# Redesigning a nanobody against a Planctomycetota histidine kinase

The target is a histidine kinase from a Planctomycetota bacterium, possibly one domain of it: MKRQTDAHLEALKQELRVTINELNLLHHPVYPGDPKRIREMELMVAELRQAIGERRALLNAPAPSTPHPG
The starting binder is a nanobody, numbered sequentially along its chain: QVQLQESGGGLVQAGGSLTLSCAVSGLIDSIGTMGWFRQAPGKEREFVAAIYWDGDSTYYTDSVKGRFTISRDNAKNTVFLQMNSLKPEDTAVYYCAASKSYTLLRFRNPSEIDYWGQGTQVTVSS

In silico complex, binder last:
């Protein structure tokens, strides 16, 4: 069974949700956050999305059937 | 609580190699990322490398990329830093660090670190 029950993947997803929520607060229409902090958090969102995609690909890949020669 | 204990530091000639180890104990299930910082005399502590505690992705500061490799052995609860092609500028106290965060970019900021080791001296002579 290659379901998405990996603890690492779930921790990444949860951290992404938290990071997006923090980023949304910095886009407050009356009290917007520091632009440098916003850019840093956008990079963190991008990192987390990439890490989630890589983890999903690893979890869904077929087991390696042969070692690759040198 | 999480306890971190470094070992493997020492004196080595330029061009040489050294492996640092960090033994991890305590409530290790709370750790998301681990890595290494270093502090040269008279300088601020700087990020070296980070890895997911249970994953393959790594991140390195530019000055060590291609020379240093971070790895882990979760059966032994140990993180390693393999340092090759050492230069005198690598001379520093090296600190093992752990964070509850799963964001490698957050790890670069010392304020995001939840646990620190005591440090191990690495000295690279000409």
């Amino acid at each position: 069974m290659k379901r998405q029950t990996d603890a690492h993947l779930e921790a990444l997803k949860q951290e992404l949700r938290v990071t997006i929520n923090e980023l949304n607060l910095l886009h407050h229409p009356v009290y917007p956050g520091d632009p440098k902090r916003i850019r840093e958090m956008e990079l963190m969102v991008a990192e987390l999305r990439q890490a989630i995609g890589e983890r999903r690909a690893l979890l869904n890949a077929p087991a390696p059937s042969t070692p690759h020669p040198g | 609580q999480v306890q971190l204990q470094e070992s493997g530091g020492g004196l080595v000639q330029a061009g040489g190699s050294l492996t640092l180890s960090c033994a991890v104990s305590g409530l290790i299930d709370s750790i998301g990322t681990m890595g290494w910082f270093r502090q040269a005399p008279g300088k601020e502590r700087e990020f070296v490398a980070a890895i997911y505690w249970d994953g393959d992705s790594t991140y390195y500061t530019d000055s060590v990329k291609g020379r240093f490799t971070i790895s882990r052995d979760n059966a032994k609860n140990t993180v390693f830093l393999q340092m090759n092609s050492l230069k005198p500028e690598d001379t520093a106290v090296y600190y093992c660090a752990a964070s509850k965060s799963y964001t490698l970019l957050r790890f670069r900021n010392p304020s995001e670190i939840d646990y620190w080791g005591q440090g191990t001296q690495v000295t690279v002579s000409s």
No laboratory measurement went into what follows; the structures and the binding outcomes alike are computer predictions.

1. The first variant carries Y52N/G55L/T103Y/L105K, two substitutions in CDR2 and two in CDR3. Affinity for the target after these four changes is predicted to be reduced, so the parent stays as it was. In the parent, Y52 sits against the target's A51, and G55 makes no steady contact. T103 hydrogen-bonds to the target's E15 and rests on M44, while L105 lies against L43, M44 and E47 and uses its backbone to hydrogen-bond to E47. The variant's interface cannot be modelled reliably, so its new contacts are unknown. One plausible factor is that L105K puts a charge where a greasy side chain met L43 and M44, but the four changes came together and none can be singled out.

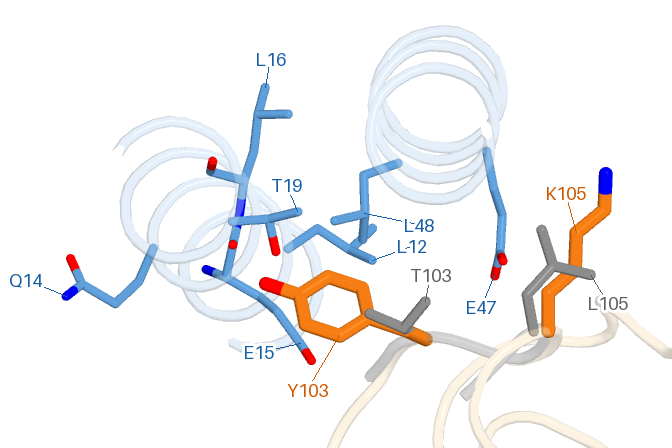
Close-up of T103Y and L105K, with the variant laid onto the earlier design's pose (old side chains gray, new ones orange, target residues blue), showing target residues including L12, E15, E47 and L48. In every panel, a dashed line is a polar contact in that particular model; the description keeps to bonds found in a majority of the models.

2. The next variant carries R106G, a single substitution in CDR3. As far as binding the target goes, R106G is predicted to be strongly detrimental, and the parent is kept. R106 forms salt bridges with the target's E15 and E22, hydrogen-bonds to T19 and packs against M44, although it also sits near a like charge, the target's R37. Glycine has no side chain with which to do any of this, and the model no longer settles on a dependable interface. The likely reason for the large loss is the missing positive charge between two acidic residues.

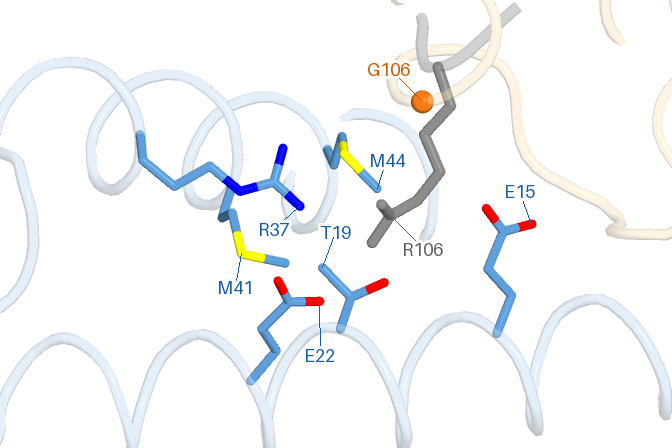
Close-up of R106G, with target residues E15, T19, E22, R37, M41 and M44.

3. This variant combines M34I in CDR1 with Y102F, T103S and D114N in CDR3. Relative to the parent, the combination is predicted to make the binder a better binder of the target, and it becomes the new parent. F102 keeps everything Y102 had: packing on the target's H8, A11 and L12, and a backbone hydrogen bond to E15. The hydroxyl of Y102 therefore seems dispensable. S103 exchanges the old hydrogen bond to E15 and the packing on M44 for a hydrogen bond to E47. R106 is no longer close to the target's R37. Positions 34 and 114 make no steady contact before or after. Which of the four changes matters most cannot be told from this result.

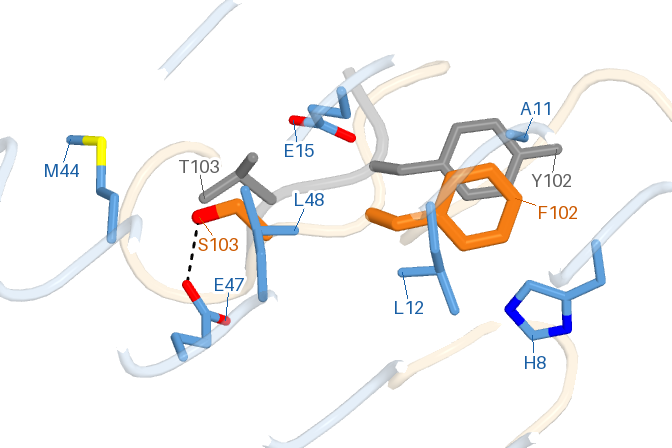
Close-up of Y102F and T103S, with target residues H8, A11, L12, E15, M44, E47 and L48.

4. G55D places an acidic side chain in CDR2. Affinity for the target after G55D is predicted to be reduced, and the parent is retained. Neither G55 nor D55 makes a steady contact with the target, so the contacts alone do not account for the loss. The target's acidic E54 is nearby, however, and bringing a second negative charge towards it may be unfavorable.

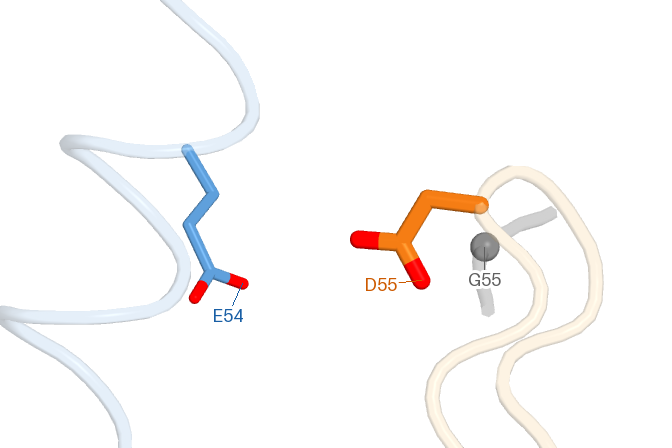
Close-up of G55D, with target residue E54.

5. Here Y52N/D54E in CDR2 is joined to F102D/L105V in CDR3. As far as binding the target goes, this set is predicted to be strongly detrimental, and the parent does not change. In the parent, Y52 only grazes the target's E47 and A51. D54 hydrogen-bonds to H8, packs against it and forms a salt bridge with the target's R55. F102 packs on H8, A11 and L12, with its backbone hydrogen-bonded to E15, and L105 covers L43, M44 and E47. No trustworthy interface is predicted for the variant. F102D would set a charge against the nonpolar A11 and L12, which probably contributes, but the four effects are not separated.

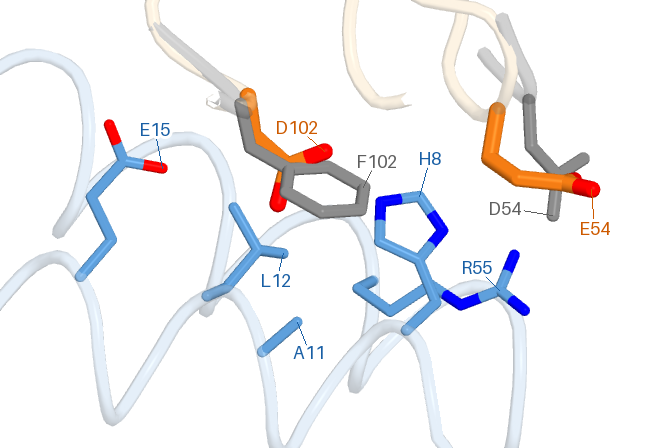
Close-up of F102D and D54E, with the variant laid onto the earlier design's pose and target residues H8, A11, L12, E15 and R55.

6. S103K replaces a small polar residue in CDR3 with a long, positively charged one. Relative to the parent, S103K is predicted to make the binder a much poorer binder of the target, so serine stays. S103 hydrogen-bonds to the target's E47. Lysine has the opposite charge to E47 and might look attractive on that basis, yet the model finds no interface it can trust. The size of the lysine side chain may be the difficulty at this position.

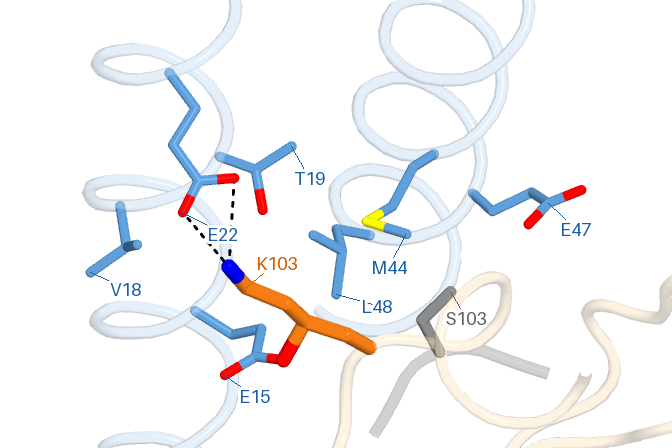
Close-up of S103K, with target residues including E15, E22, M44, E47 and L48.

7. D54S removes a negative charge from CDR2. Affinity for the target after D54S is predicted to be essentially unchanged, and the parent is kept. D54 hydrogen-bonds to the target's H8, packs against it and pairs with the target's R55, whereas S54 makes only marginal contact with H8. Losing these interactions carries little predicted cost, which suggests that they add little to binding in this background.

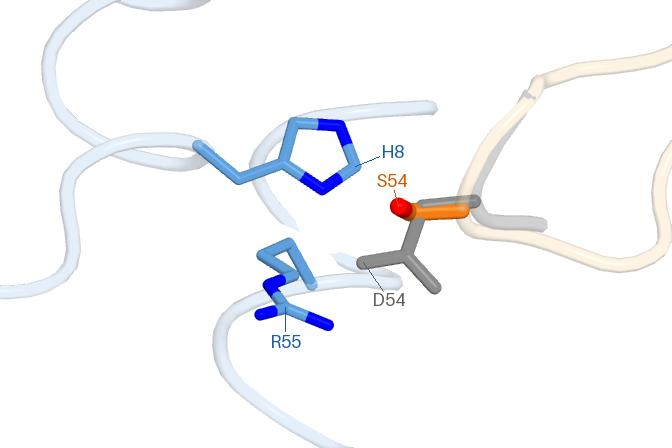
Close-up of D54S, with target residues H8 and R55.

8. S103N returns to the position facing the target's E47, this time with an uncharged side chain. As far as binding the target goes, S103N is predicted to be strongly detrimental, and the parent keeps S103. The serine's hydrogen bond to E47 has no dependable replacement, because the variant's interface is not modelled with confidence. Asparagine is polar and can hydrogen-bond, so polarity alone does not seem to be enough. Like lysine, it is bulkier than serine, which again points to limited room.

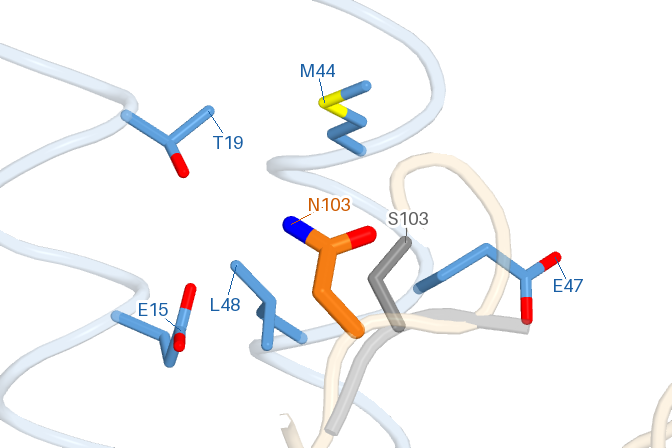
Close-up of S103N, with target residues E15, T19, M44, E47 and L48.

9. G55R puts a long, positively charged side chain in CDR2. Relative to the parent, G55R is predicted to make the binder a much better binder of the target, and it is carried forward. Where G55 touched nothing steadily, R55 packs on the target's A51 and forms a salt bridge with E54. The binder's D54 loses its salt bridge with the target's R55 in the same model. The new pairing of opposite charges with E54 is the probable source of the gain.

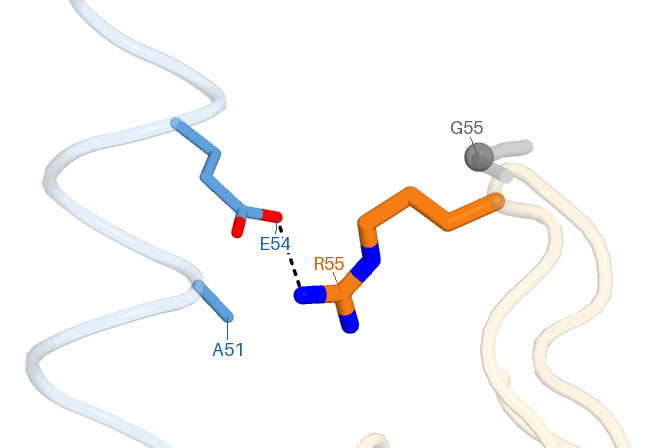
Close-up of G55R, with target residues A51 and E54.

10. D56P changes the neighboring CDR2 position. Affinity for the target after D56P is predicted to be about the same, and the parent stands. Neither D56 nor P56 makes a steady contact with the target, which fits the lack of any clear effect.

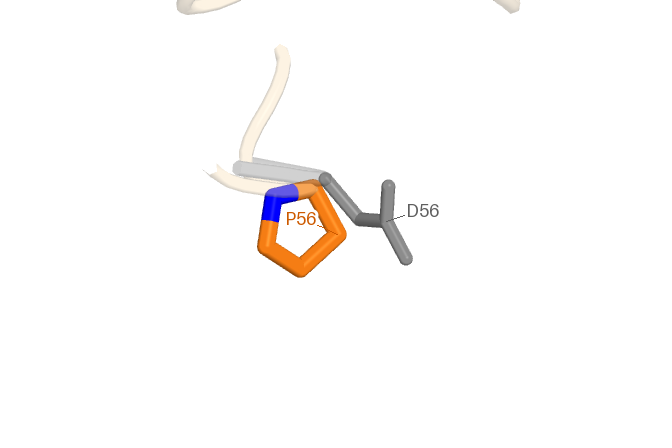
Close-up of D56P, with no target residue close enough to be drawn.

11. Y52W exchanges one large aromatic residue in CDR2 for another. As far as binding the target goes, Y52W is predicted to be strongly detrimental, and the parent is retained. In the current parent, Y52 hydrogen-bonds to the target's E47 and packs against it. W52 gives up both interactions and packs on A51 instead. The loss of contact with E47 is visible, but whether it explains so large a drop is uncertain; the bulk of tryptophan may also count against it.

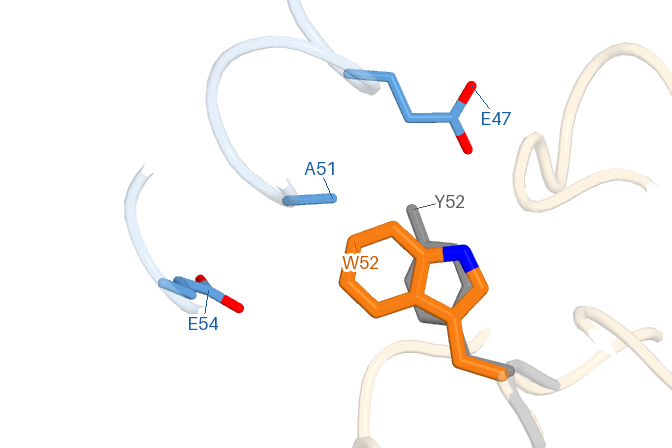
Close-up of Y52W, with target residues E47, A51 and E54.

12. F102K replaces an aromatic CDR3 residue with a charged one. Relative to the parent, F102K is predicted to make the binder a much poorer binder of the target, so phenylalanine stays. F102 packs on the target's H8, A11 and L12, and its backbone hydrogen-bonds to E15. With K102 no reliable interface emerges. A charged side chain is a poor match for nonpolar A11 and L12, which likely underlies the loss.

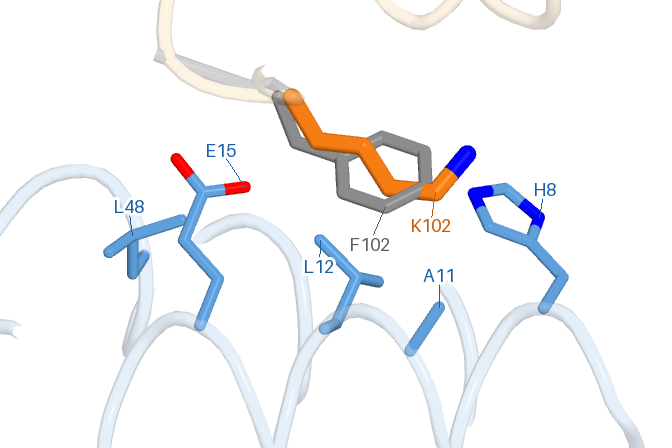
Close-up of F102K, with target residues H8, A11, L12, E15 and L48.

13. R106S shortens the CDR3 arginine to a small, neutral side chain. Affinity for the target after R106S is predicted to be greatly reduced, and the parent is unchanged. S106 still packs on the target's M44, but the salt bridges with E15 and E22 and the hydrogen bond to T19 are gone. Since the contact with M44 survives, the loss is better attributed to the missing charge and polar contacts.

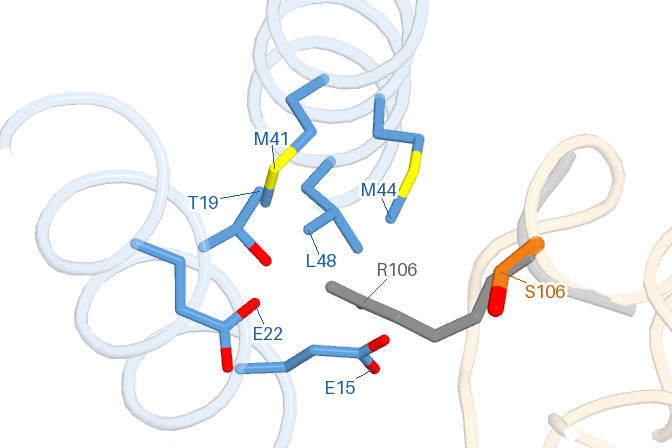
Close-up of R106S, with target residues E15, T19, E22, M41, M44 and L48.

14. This variant combines D54L/D56G in CDR2 with L105R/S111D in CDR3. As far as binding the target goes, the combination is predicted to be strongly detrimental, and the parent is kept. In the parent, D54 packs on the target's H8 and L105 on L43 and M44, while D56 and S111 make no steady contact. The variant has no interface that the model supports firmly. L105R would bring a charge to the nonpolar L43 and M44, a likely contributor, although the other three changes cannot be excluded.

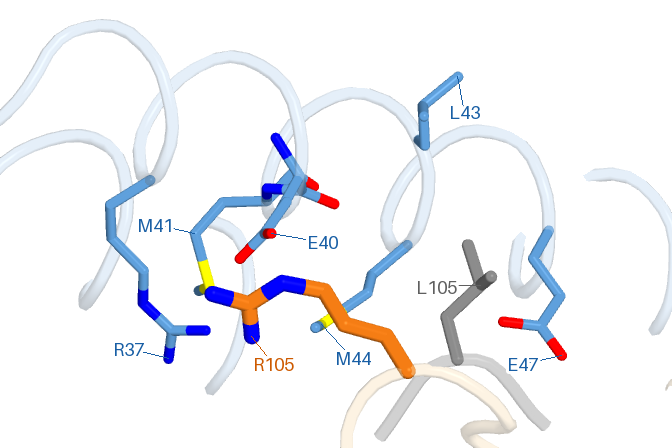
Close-up of L105R, with the variant laid onto the earlier design's pose and target residues including R37, E40, L43, M44 and E47.

15. F102L keeps the CDR3 side chain nonpolar but removes its aromatic ring. Relative to the parent, F102L is predicted to make the binder an equivalent binder of the target, and the parent is not replaced. L102 still packs on the target's A11 and L12 and keeps the backbone hydrogen bond to E15, but it loses F102's contact with H8. Elsewhere, L105 gains packing on E47. A nonpolar side chain of reasonable size appears to be sufficient here, with or without the ring.

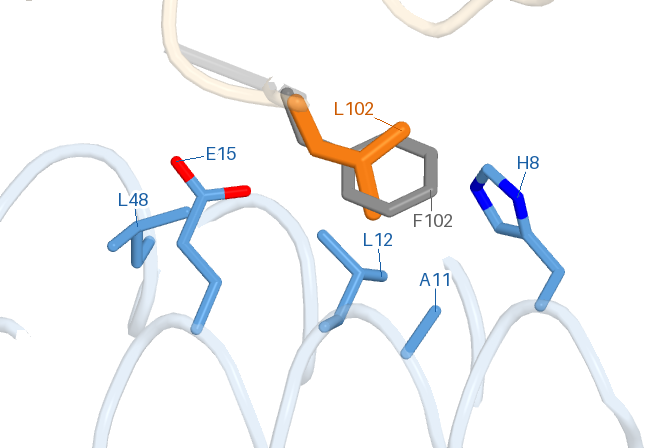
Close-up of F102L, with target residues H8, A11, L12, E15 and L48.

16. Y52H in CDR2 is combined here with F102G/S103E/L105T in CDR3. Affinity for the target after these changes is predicted to be greatly reduced, and the parent remains. The parent's Y52 packs on and hydrogen-bonds to the target's E47, F102 covers H8, A11 and L12, S103 hydrogen-bonds to E47, and L105 packs on L43 and M44. None of these contacts can be confirmed in the variant, whose interface is unreliable. S103E would face E47 with a like charge, and F102G removes a nonpolar side chain; either could hurt, but the combination does not say how much each does.

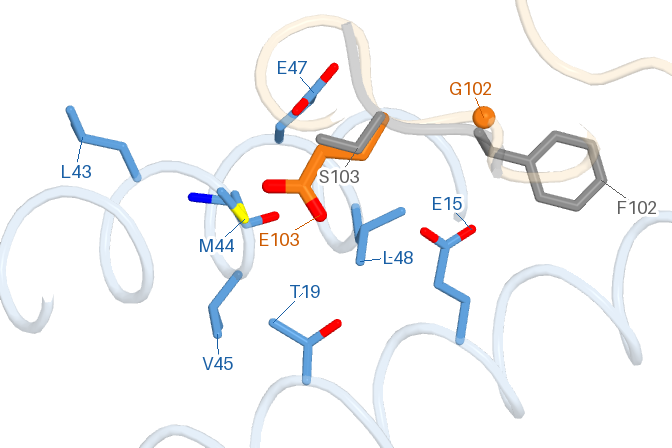
Close-up of F102G and S103E, with the variant laid onto the earlier design's pose and target residues including E15, L43, M44, E47 and L48.

17. Y52N, a change already seen within two combinations, is now made alone. As far as binding the target goes, Y52N is predicted to be beneficial, and the variant becomes the new parent. Y52 hydrogen-bonds to the target's E47 and packs against it, whereas N52 makes no steady contact with the target. The contacts therefore do not explain the gain; if anything, they point the other way. The two earlier combinations with Y52N fared poorly, but they carried other changes and lacked R55, so they do not contradict this result.

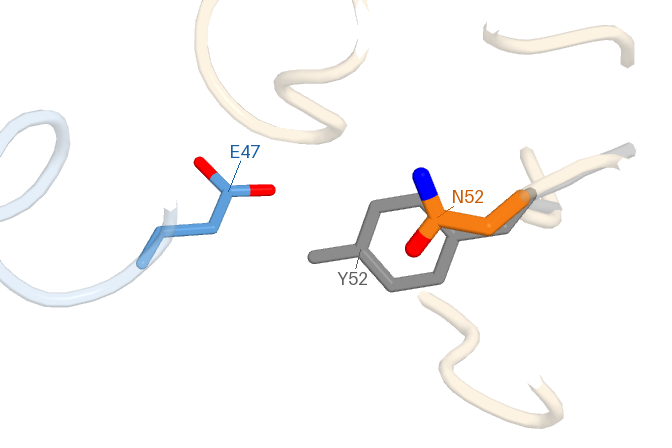
Close-up of Y52N, with target residue E47.

18. This variant joins D56P in CDR2 to F102Y/S103T/L105G in CDR3. Relative to the parent, the set is predicted to make the binder a much poorer binder of the target, and it is not carried forward. Y102 preserves the contacts of F102 with the target's H8, A11, L12 and E15. T103 swaps the hydrogen bond to E47 for one to E15 and packs on M44 and L48. P56, like D56, touches nothing steadily. G105 loses the packing on L43 and has only a faint contact with M44. That loss of nonpolar surface is the clearest deficit, though the result does not isolate it.

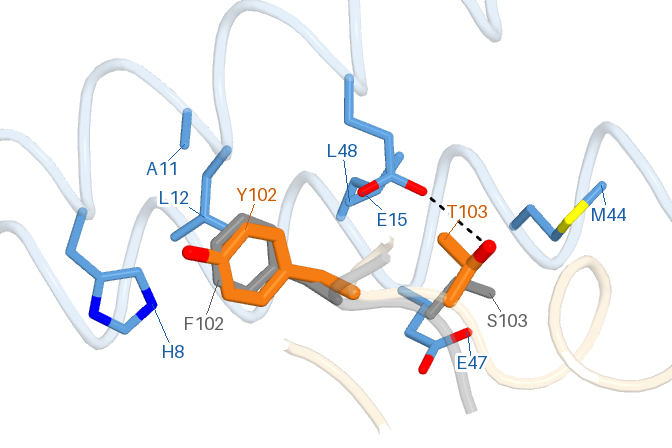
Close-up of F102Y and S103T, with target residues H8, A11, L12, E15, M44, E47 and L48.

19. R55E reverses the charge at a CDR2 position. Affinity for the target after R55E is predicted to be greatly reduced, and the parent keeps its arginine. The binder's R55 packs on the target's A51 and forms a salt bridge with E54. E55 instead hydrogen-bonds to and packs on H8 and forms a salt bridge with the target's own R55, while L105 gains packing on E47. These new contacts do not make up for the old ones in the prediction, probably because the reversed charge can no longer pair with E54.

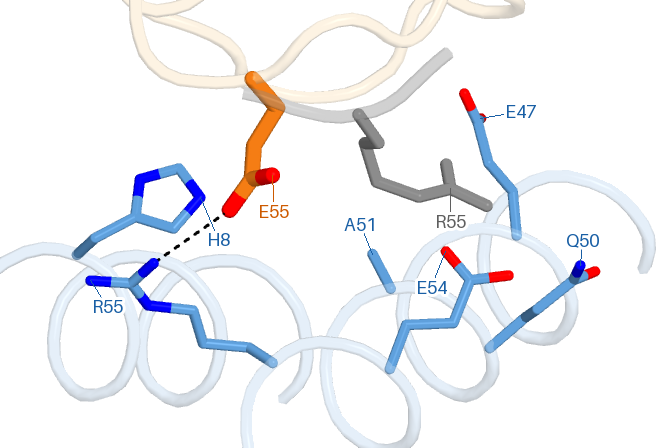
Close-up of R55E, with target residues H8, E47, Q50, A51, E54 and R55.

The best design overall is the parent from variant 17, which differs from the start by M34I/Y52N/G55R/Y102F/T103S/D114N and is predicted to bind far better than it: QVQLQESGGGLVQAGGSLTLSCAVSGLIDSIGTIGWFRQAPGKEREFVAAINWDRDSTYYTDSVKGRFTISRDNAKNTVFLQMNSLKPEDTAVYYCAASKSFSLLRFRNPSEINYWGQGTQVTVSS

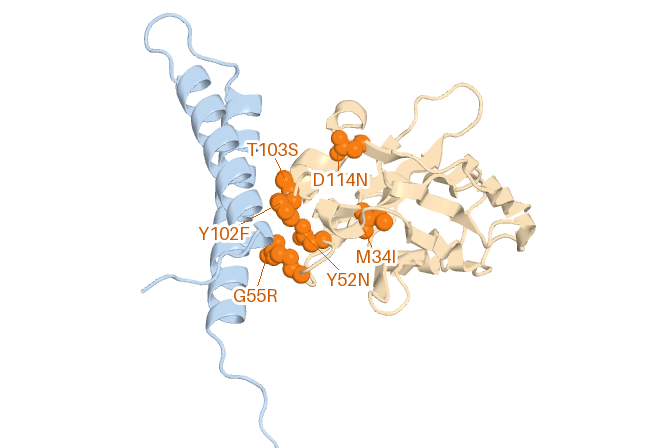
The whole final complex, with the target pale blue, the binder pale orange and the side chains that differ from the start shown as orange spheres.

What this target wants, according to the predictions, is a binder that matches a helical surface where acidic residues border nonpolar patches. Positive charge is favored at two places. R106 serves E15 and E22, and neither glycine nor serine can stand in for it. R55 serves E54, where both acidic substitutions, aspartate in the earlier glycine background and glutamate in place of arginine, are predicted to hurt.

Position 102 calls for a nonpolar side chain against A11 and L12. Phenylalanine and leucine are predicted to be equivalent, tyrosine keeps the same contacts, and lysine is strongly disfavored. L105 supplies nonpolar contact with L43 and M44. Every variant that replaced it lost predicted affinity, but always alongside other changes, so keeping leucine is prudent rather than proven.

Position 103 favors a small polar residue. Serine reaches E47, while asparagine and lysine each fail alone. At position 52, asparagine is preferred over tyrosine in the background that carries R55, and tryptophan is best avoided, although the contacts do not show why asparagine helps. Positions 54 and 56 look more tolerant: D54S and D56P each leave predicted affinity about the same. The predictions thus favor keeping the arginines and the nonpolar CDR3 contacts in place, and avoiding acidic side chains near E54, charge at position 102 and bulk at position 103.